# Substitutions in a minibinder against Cas2

An arginine on a helix of the target stands out at this binding site, with acidic, basic and hydrophobic binder side chains gathered around it. The target is bacterial CRISPR-associated endoribonuclease Cas2, and the design is an 84-residue minibinder. Nothing here comes from an assay: all structures and effects on binding are model predictions.

Target sequence: MRVLVMFDLPVVTKRERRTATKFRKYLLNEGYVMLQYSIYYRICNGYDMAKKFSYQIENHVPEKGSVRMLTLTEKQFSEMRLLVGDPLPNEEKVKSDNLTVF

Starting binder sequence: NRLYIYFIPNLDGSYTMIIAIYSTEAMRRARARSRAEGDDLSDDDLQQLVMLAAKRATLVVPGKDYEDALRRGREAVRAWEAAQ

This is the structural model for those sequences.
């Protein structure tokens, strides 16, 4: 399974920008991989490991903003589709011929 | 604005739609601010911060099936736009 971490952090001041960069680098150092801007994932072997990751992140969450976590099975992750947006190198986009523009 | 839309199938056959909404004008302003304030950042670190500054909403929308999720997702985006 994979744990998704999605964050929304303030970056108006220099201090806020440094704090947001530090949190992102923390995720990278802990073995998270970027799926998309402000969306990172880490492979885990079960819900107990996902809980441990959650506790570790809680100690590093900035005081302002939000951090969300979502646990996905490998099947859910492999079947997740990017329908709208510009894919990053590790990401595949479904052809938009089948999408109604919003 | 710029949208990123993901569909995640759930075990029961329903879907979870994630919609991230970014302001392209806010991207431009964030780049200008970083340059003016002399931030010493790599190109990648700057881009990460620019996109974070530009993020206006993350909408999480359930749907019973693919078509229901698209309909509800469109409604959620329209409601968000009307509130701006």
């Amino acid at each position: 399974m994979r744990v998704l971490v999605m964050f929304d952090l303030p970056v108006v001041t220099k201090r806020e920008r440094r704090t947001a960069t530090k949190f992102r680098k923390y995720l990278l150092n802990e073995g998270y991989v970027m799926l998309q801007y402000s969306i990172y994932y880490r492979i885990c072997n079960g819900y107990d490991m996902a809980k441990k990751f959650s506790y570790q992140i809680e100690n590093h969450v900035p005081e302002k903003g939000s951090v969300r976590m979502l646990t996905l099975t490998e099947k859910q992750f492999s079947e997740m589709r990017l329908l709208v947006g510009d894919p990053l190198p590790n990401e595949e986009k479904v052809k938009s011929d089948n999408l109604t523009v919003f | 604005n710029r949208l990123y839309i993901y569909f995640i199938p759930n075990l029961d056959g329903s879907y979870t739609m994630i919609i991230a909404i970014y302001s392209t004008e806010a991207m431009r302003r964030a780049r200008a601010r970083s340059r003016a304030e002399g931030d010493d950042l790599s190109d990648d670190d700057l881009q990460q911060l620019v996109m974070l500054a530009a993020k206006r909403a993350t909408l999480v929308v359930p749907g019973k099936d693919y078509e229901d999720a698209l309909r509800r997702g469109r409604e959620a985006v329209r409601a968000w736009e009307a509130a701006q």

That arginine, target R17, forms salt bridges with binder E37 and D39. Nearby, binder helix 2 lies against target F7, R24, K25 and Y37, while binder strand 1 pairs with the target strand running from R81 to G85. Below, residues belong to the binder unless marked as the target's. Each variant is compared with its parent sequence, the best design up to that point.

## 1. S34->I

From what the model says, S34->I likely enhances binding. The serine in helix 1 makes no consistent contact with Cas2, whereas isoleucine rests against target R17. Arginine has a hydrocarbon stem beneath its charged tip, and the larger side chain may help by covering it. Elsewhere, Y4 meets target L82, D39 meets target K14, and R33 gains a hydrogen bond to the backbone of target V12. The substitution is carried forward.

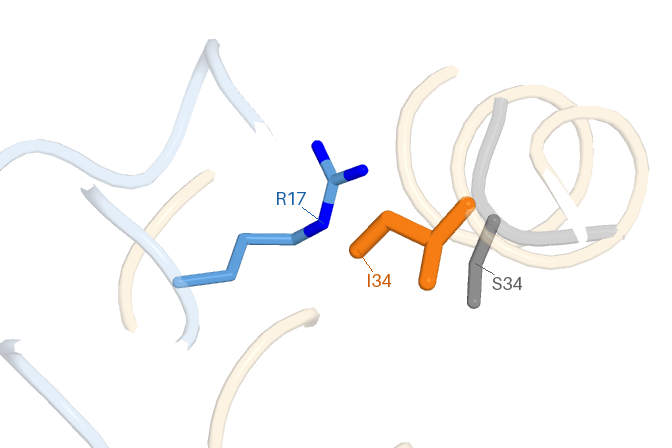
S34->I beside target R17, with the old side chain in gray, the new one in orange and the target residue in blue. Only one of the repeated predictions is pictured each time, with dashes for its possible hydrogen bonds; the text counts only contacts that most of the models share.

## 2. Y6->F

For the variant Y6->F, the predicted verdict is neutral for binding. In strand 1, tyrosine lies against target Q36, I39 and L82. Phenylalanine keeps these neighbors and adds target L35 and M80, while Y4 loses target L82. The hydroxyl appears dispensable in this background, and the parent sequence stands.

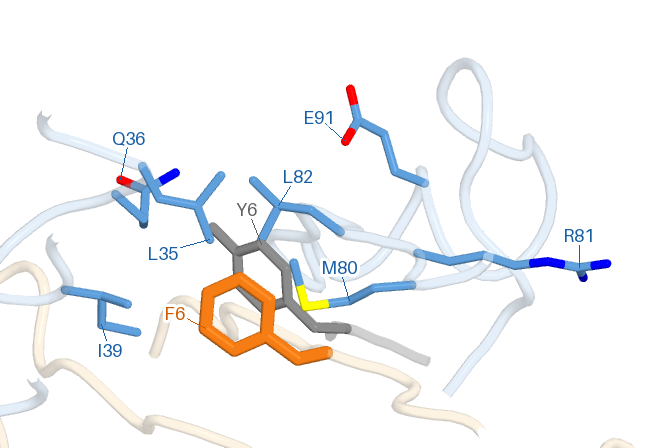
Y6->F among target L35, Q36, I39, M80 and L82.

## 3. L3->A

Compared with the parent sequence, the binder carrying L3->A shows essentially no change in predicted affinity. Either residue, early in strand 1, only grazes target V84 and G85, so shortening the side chain probably removes little. I5 gains backbone pairing and packing with target V84, but the variant is not retained.

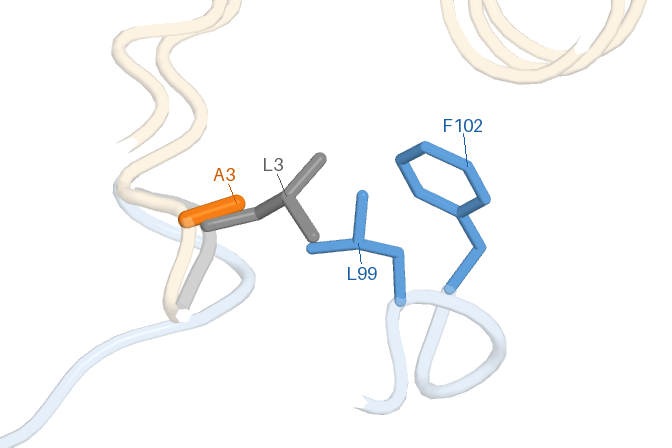
L3->A shown with target L99 and F102.

## 4. Y66->I

The model suggests that Y66->I has no appreciable effect on binding. The tyrosine in helix 3 brushes target R81 and L83, and isoleucine has no lasting contact. Such a marginal interaction seems to cost little when removed. Y66 stays.

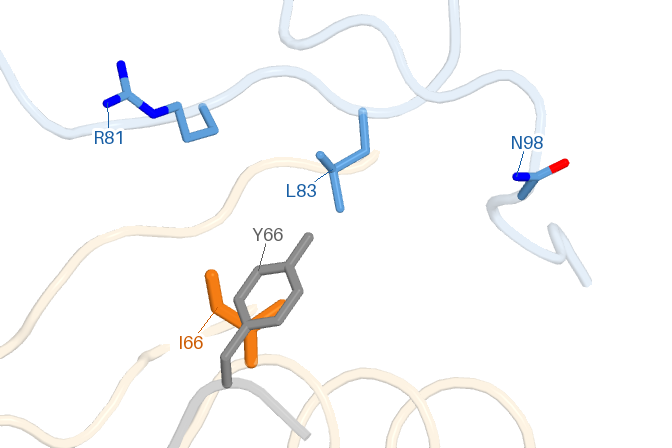
Y66->I shown with target R81, L83 and N98.

## 5. F7->Y

The computed verdict on F7->Y is neutral. This strand 1 position keeps its backbone hydrogen bond with target R81, while the ring exchanges packing with target L83 for packing with target R81. The trade appears even, and the parent sequence is kept.

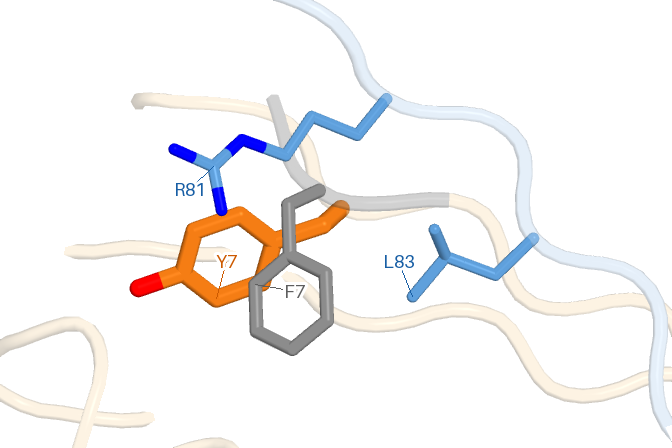
F7->Y beside target R81 and L83.

## 6. V60->N

Relative to the parent sequence, V60->N leaves the expected affinity about the same. Valine in strand 3 scarcely reaches target R68, whereas asparagine forms a hydrogen bond with it. Competition from water may limit that bond's value, and Y4 also loses contact with target L82. The substitution is set aside.

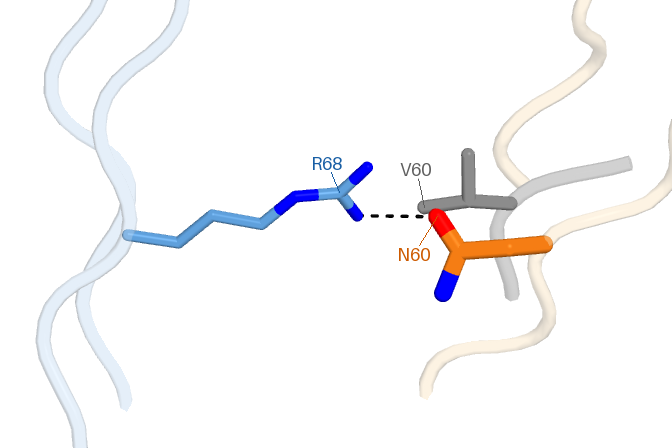
V60->N beside target R68.

## 7. I5->Y + P9->V

According to the model, I5->Y + P9->V likely diminishes binding. I5 pairs its backbone with target L83 and leans on that residue, but tyrosine only skims target L83, G85, D86 and P87. Further along strand 1, P9 has a backbone hydrogen bond to target Q76 and rests on target E79; valine keeps only a faint touch on the latter. The strand seems to loosen at both positions, though neither substitution can be blamed alone. Both are dropped.

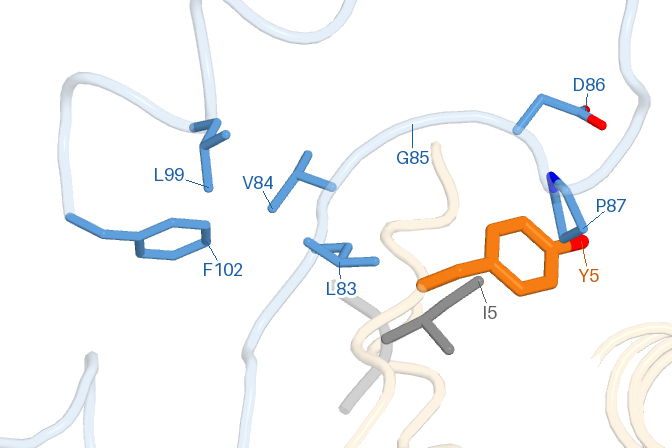
I5->Y shown with target L83, V84, G85, D86 and P87.

## 8. I5->V

The variant I5->V is predicted to be neutral for binding. Valine preserves backbone pairing and packing with target L83, extends both to target V84 and reaches target F102. Elsewhere, N10 replaces P9 as a hydrogen-bond partner of target Q76, K55 forms a salt bridge with target D8, and the T58 backbone bonds to target R68. A smaller beta-branched residue appears to support the strand adequately, but the added contacts bring no clear advantage, and I5 stays.

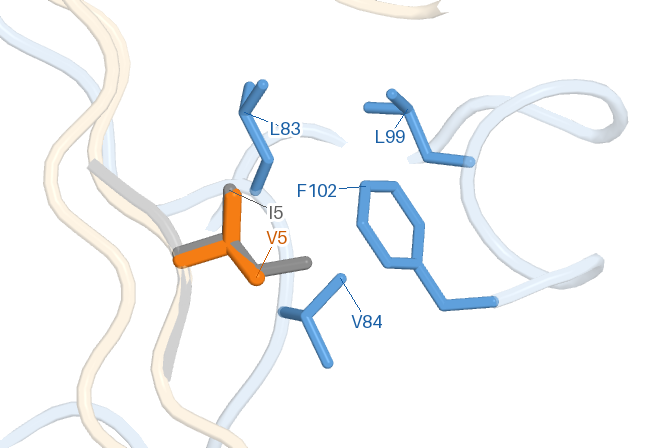
I5->V shown with target L83, V84, L99 and F102.

## 9. F7->I

In comparison to the parent sequence, the binder carrying F7->I shows a gain in predicted affinity. Both residues pair with the backbone of target R81 and contact target L83, so the local contacts do not explain the difference. Beta-branched isoleucine favors an extended backbone and may seat strand 1 better. Consistent with this, I5 gains pairing and packing with target V84. K55 also gains a salt bridge with target D8, while Y4 loses target L82. I7 joins I34 in the parent sequence.

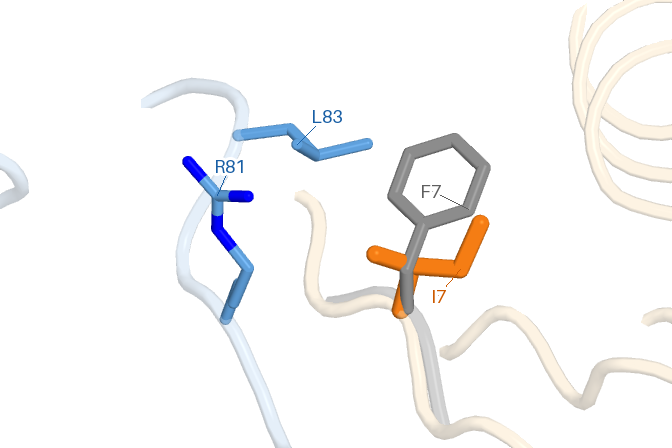
F7->I beside target R81 and L83.

## 10. R33->E

By the model's account, R33->E likely has no effect on binding. Arginine in helix 1 bonds to the backbone of target V12 but sits near the like charge of target R17; glutamate makes no persistent contact. D39 switches its salt bridge from target R17 to target K14, and E37 loses a backbone hydrogen bond to target K14. The lost bonds may offset any relief of repulsion. R33 remains.

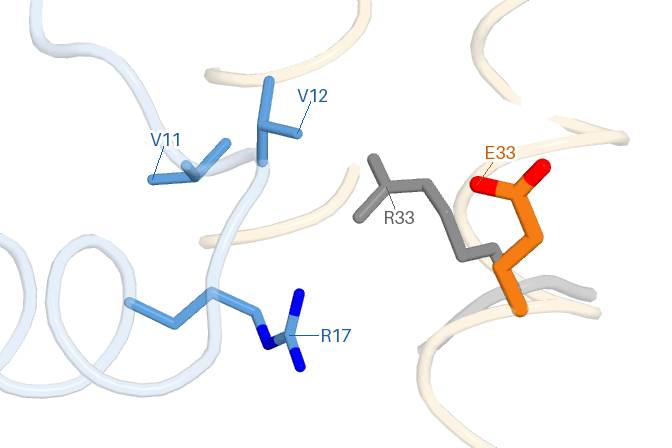
R33->E shown with target V11, V12 and R17.

## 11. I5->M + Q48->Y

For I5->M + Q48->Y, the modelled verdict is destabilizing for binding. Methionine maintains backbone pairing with target L83 and V84 but gives up packing against the leucine. In helix 2, Q48 lies against target R24, M34 and Y37. Tyrosine instead meets target F7, A20 and R24, with a hydrogen bond to the alanine's backbone, and D45 loses its salt bridge with target K25. This variant alone cannot apportion the loss, and neither substitution is kept.

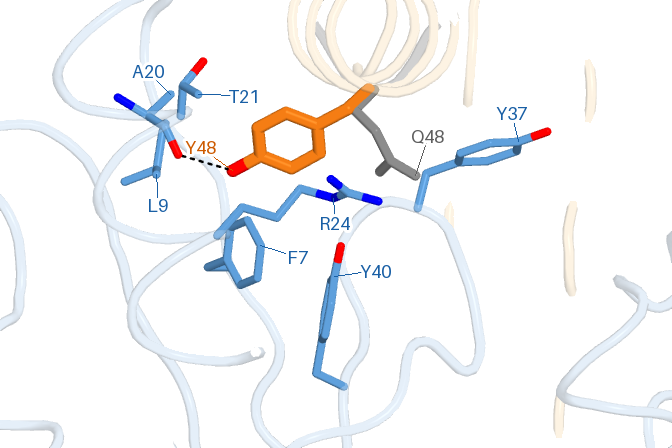
Q48->Y among target F7, A20, R24 and Y37.

## 12. Q48->Y

Against the parent sequence, Q48->Y alone shows a loss of predicted affinity. Tyrosine again trades target M34 and Y37 for target F7 and A20, and the bridge from D45 to target K25 again disappears. K55 also loses packing with target D8. The bulky ring may shift helix 2 from its preferred position. This substitution could account for the preceding result, although that does not show I5->M to be harmless. Q48 is retained.

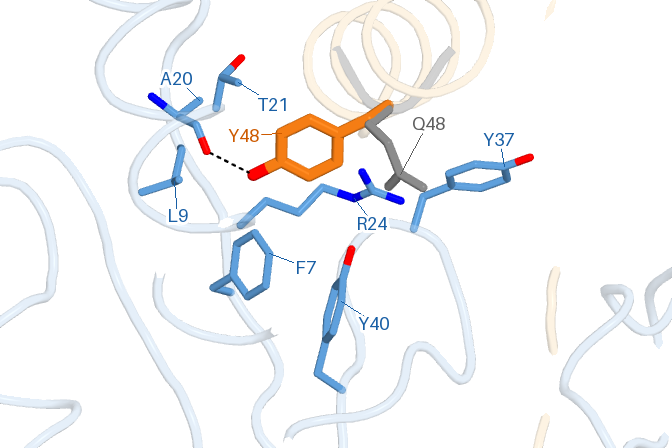
Q48->Y shown with target F7, L9, A20, T21, R24, Y37 and Y40.

## 13. Y6->L + D39->T

The model indicates that Y6->L + D39->T likely enhances binding. In this parent sequence, Y6 forms hydrogen bonds with target Q36 and E91. Leucine gives these up and keeps the hydrophobic contacts with target M80 and L82. In the loop before helix 2, threonine loses the aspartate's salt bridge with target R17 and retains only slight contact with target K14.

Elsewhere, Y4 meets target Y37, Q47 bonds to the same tyrosine, and L11 reaches target Q76. Meanwhile Y4 leaves target D86, I8 leaves target L72, and I5 loses pairing with target V84. The benefit may come from this wider resettling and cannot be assigned to either substitution. Both are carried forward.

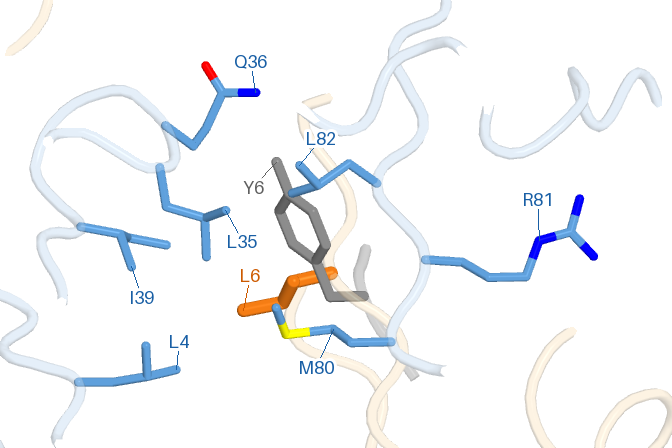
Y6->L among target Q36, I39, M80 and L82.

## 14. L6->H

The prediction for L6->H is neutral for binding. Histidine keeps target L82, exchanges target M80 for target Q36 and forms a hydrogen bond with target E91. The recently gained interactions with target Y37 and Q76 lapse, while Y4 regains target D86, I5 pairs again with target V84, and K55 meets target D8. The polar and hydrophobic arrangements seem comparable, and L6 stays.

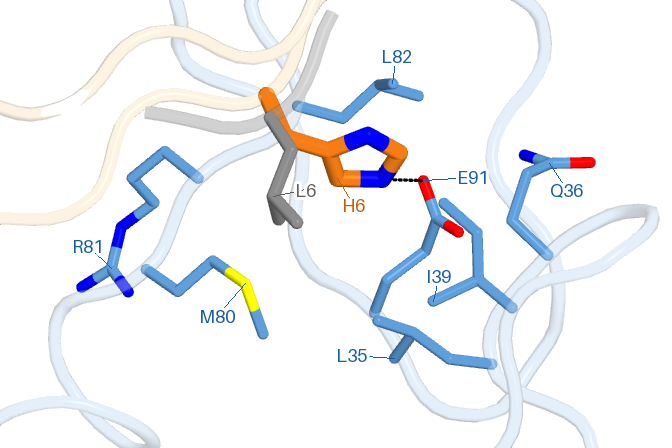
L6->H among target Q36, M80, L82 and E91.

## 15. E37->D

Compared with the parent sequence, E37->D gives about the same computed affinity. The shorter acid in helix 1 still forms a salt bridge with target R17 and also rests against target K14. Either length apparently brings the charge within reach. E37 is kept.

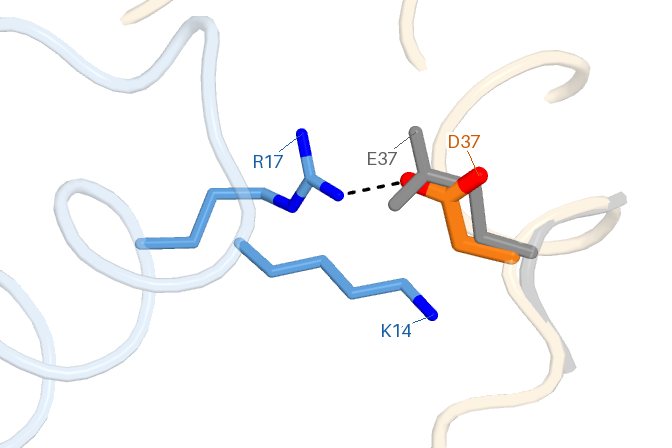
E37->D beside target K14 and R17.

## 16. I7->V + I34->E

From what the model says, I7->V + I34->E likely leaves binding unchanged. Valine keeps the backbone bond with target R81 and moves its packing there from target L83. Glutamate replaces packing against target R17 with a salt bridge. R33 now also rests on that arginine, and L49 loses target V11. Each substitution may preserve a useful feature, beta branching or reach to the arginine, but opposing effects could also cancel. Neither is adopted.

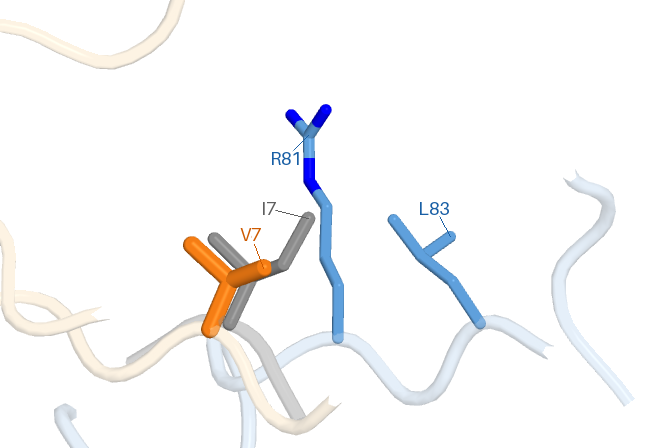
I7->V beside target R81 and L83.

## 17. L3->Q

The variant L3->Q is computed to be neutral for binding. Glutamine loses the leucine's contact with target P87 but keeps the backbone hydrogen bond with target G85. As with alanine earlier, the side chain here seems to matter little. The parent sequence stands.

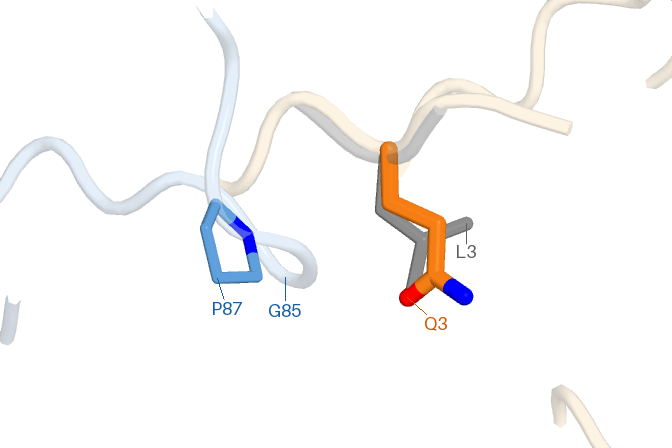
L3->Q beside target G85 and P87.

## 18. L6->M

Relative to the parent sequence, the binder carrying L6->M shows no clear change in expected affinity. Methionine keeps target M80 and L82 and extends to target L4 and I39. The flexible chain suits this hydrophobic patch, but its extra reach apparently adds little. L6 remains.

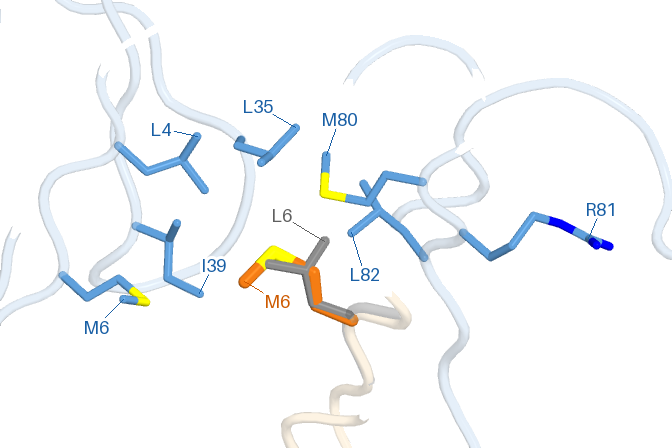
L6->M among target L4, I39, M80 and L82.

## 19. L70->E

The model suggests that L70->E has no effect on binding. Leucine in helix 3 has no regular partner on Cas2, and glutamate only brushes target T100 and F102. The position is probably too peripheral to contribute, and the substitution is not retained.

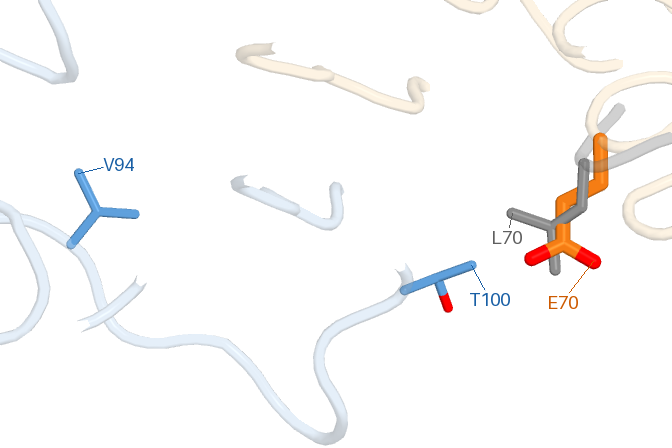
L70->E shown with target V94 and T100.

## The resulting design

The best design overall is variant 13, which carries Y6->L + F7->I + S34->I + D39->T relative to the start. It is predicted to bind far better than the starting design, and its interface is modelled with confidence.

Final binder sequence: NRLYILIIPNLDGSYTMIIAIYSTEAMRRARARIRAEGTDLSDDDLQQLVMLAAKRATLVVPGKDYEDALRRGREAVRAWEAAQ

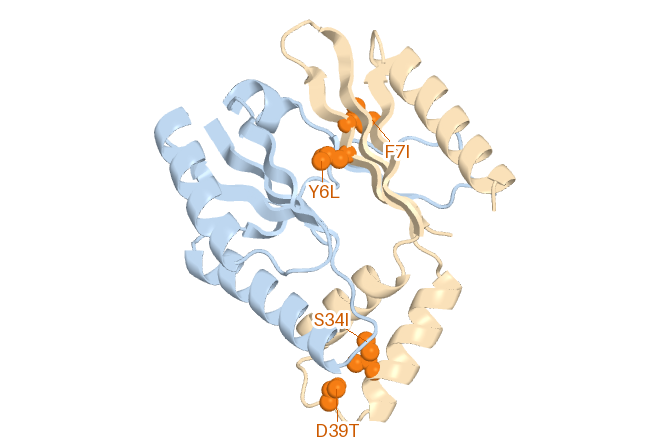
The whole final complex, with the target in pale blue, the binder in pale orange and the side chains that differ from the start as orange spheres.

## What the predictions favor against Cas2

The predictions favor a binder strand whose backbone at positions 3, 5 and 7 pairs with target G85, L83 and R81. Beta-branched hydrophobic residues suit positions 5 and 7, while position 3 tolerates varied side chains. Position 6 lies against target L82 and accepts leucine, methionine or histidine. P9 finishes the strand against target Q76 and E79.

On the target's helical face, the favored design places isoleucine at 34 and an acid at 37 beside target R17; glutamate at 34 is also tolerated, at least alongside V7. In helix 2, acidic D44 and D45 meet the basic patch of target R24 and K25. Q48 fits against target R24, M34 and Y37, and hydrophobic L49, M51 and L52 together cover target F7, V11 and Y37. Of these helix 2 positions only 48 is varied, so the other roles rest on modelled contacts alone.

The predictions disfavor tyrosine at 48 and the combination of tyrosine at 5 with valine at 9. They give no reward for the peripheral substitutions at 60, 66 and 70, and an added contact does not by itself mean stronger predicted binding. They favor keeping the strand paired and helix 2 seated.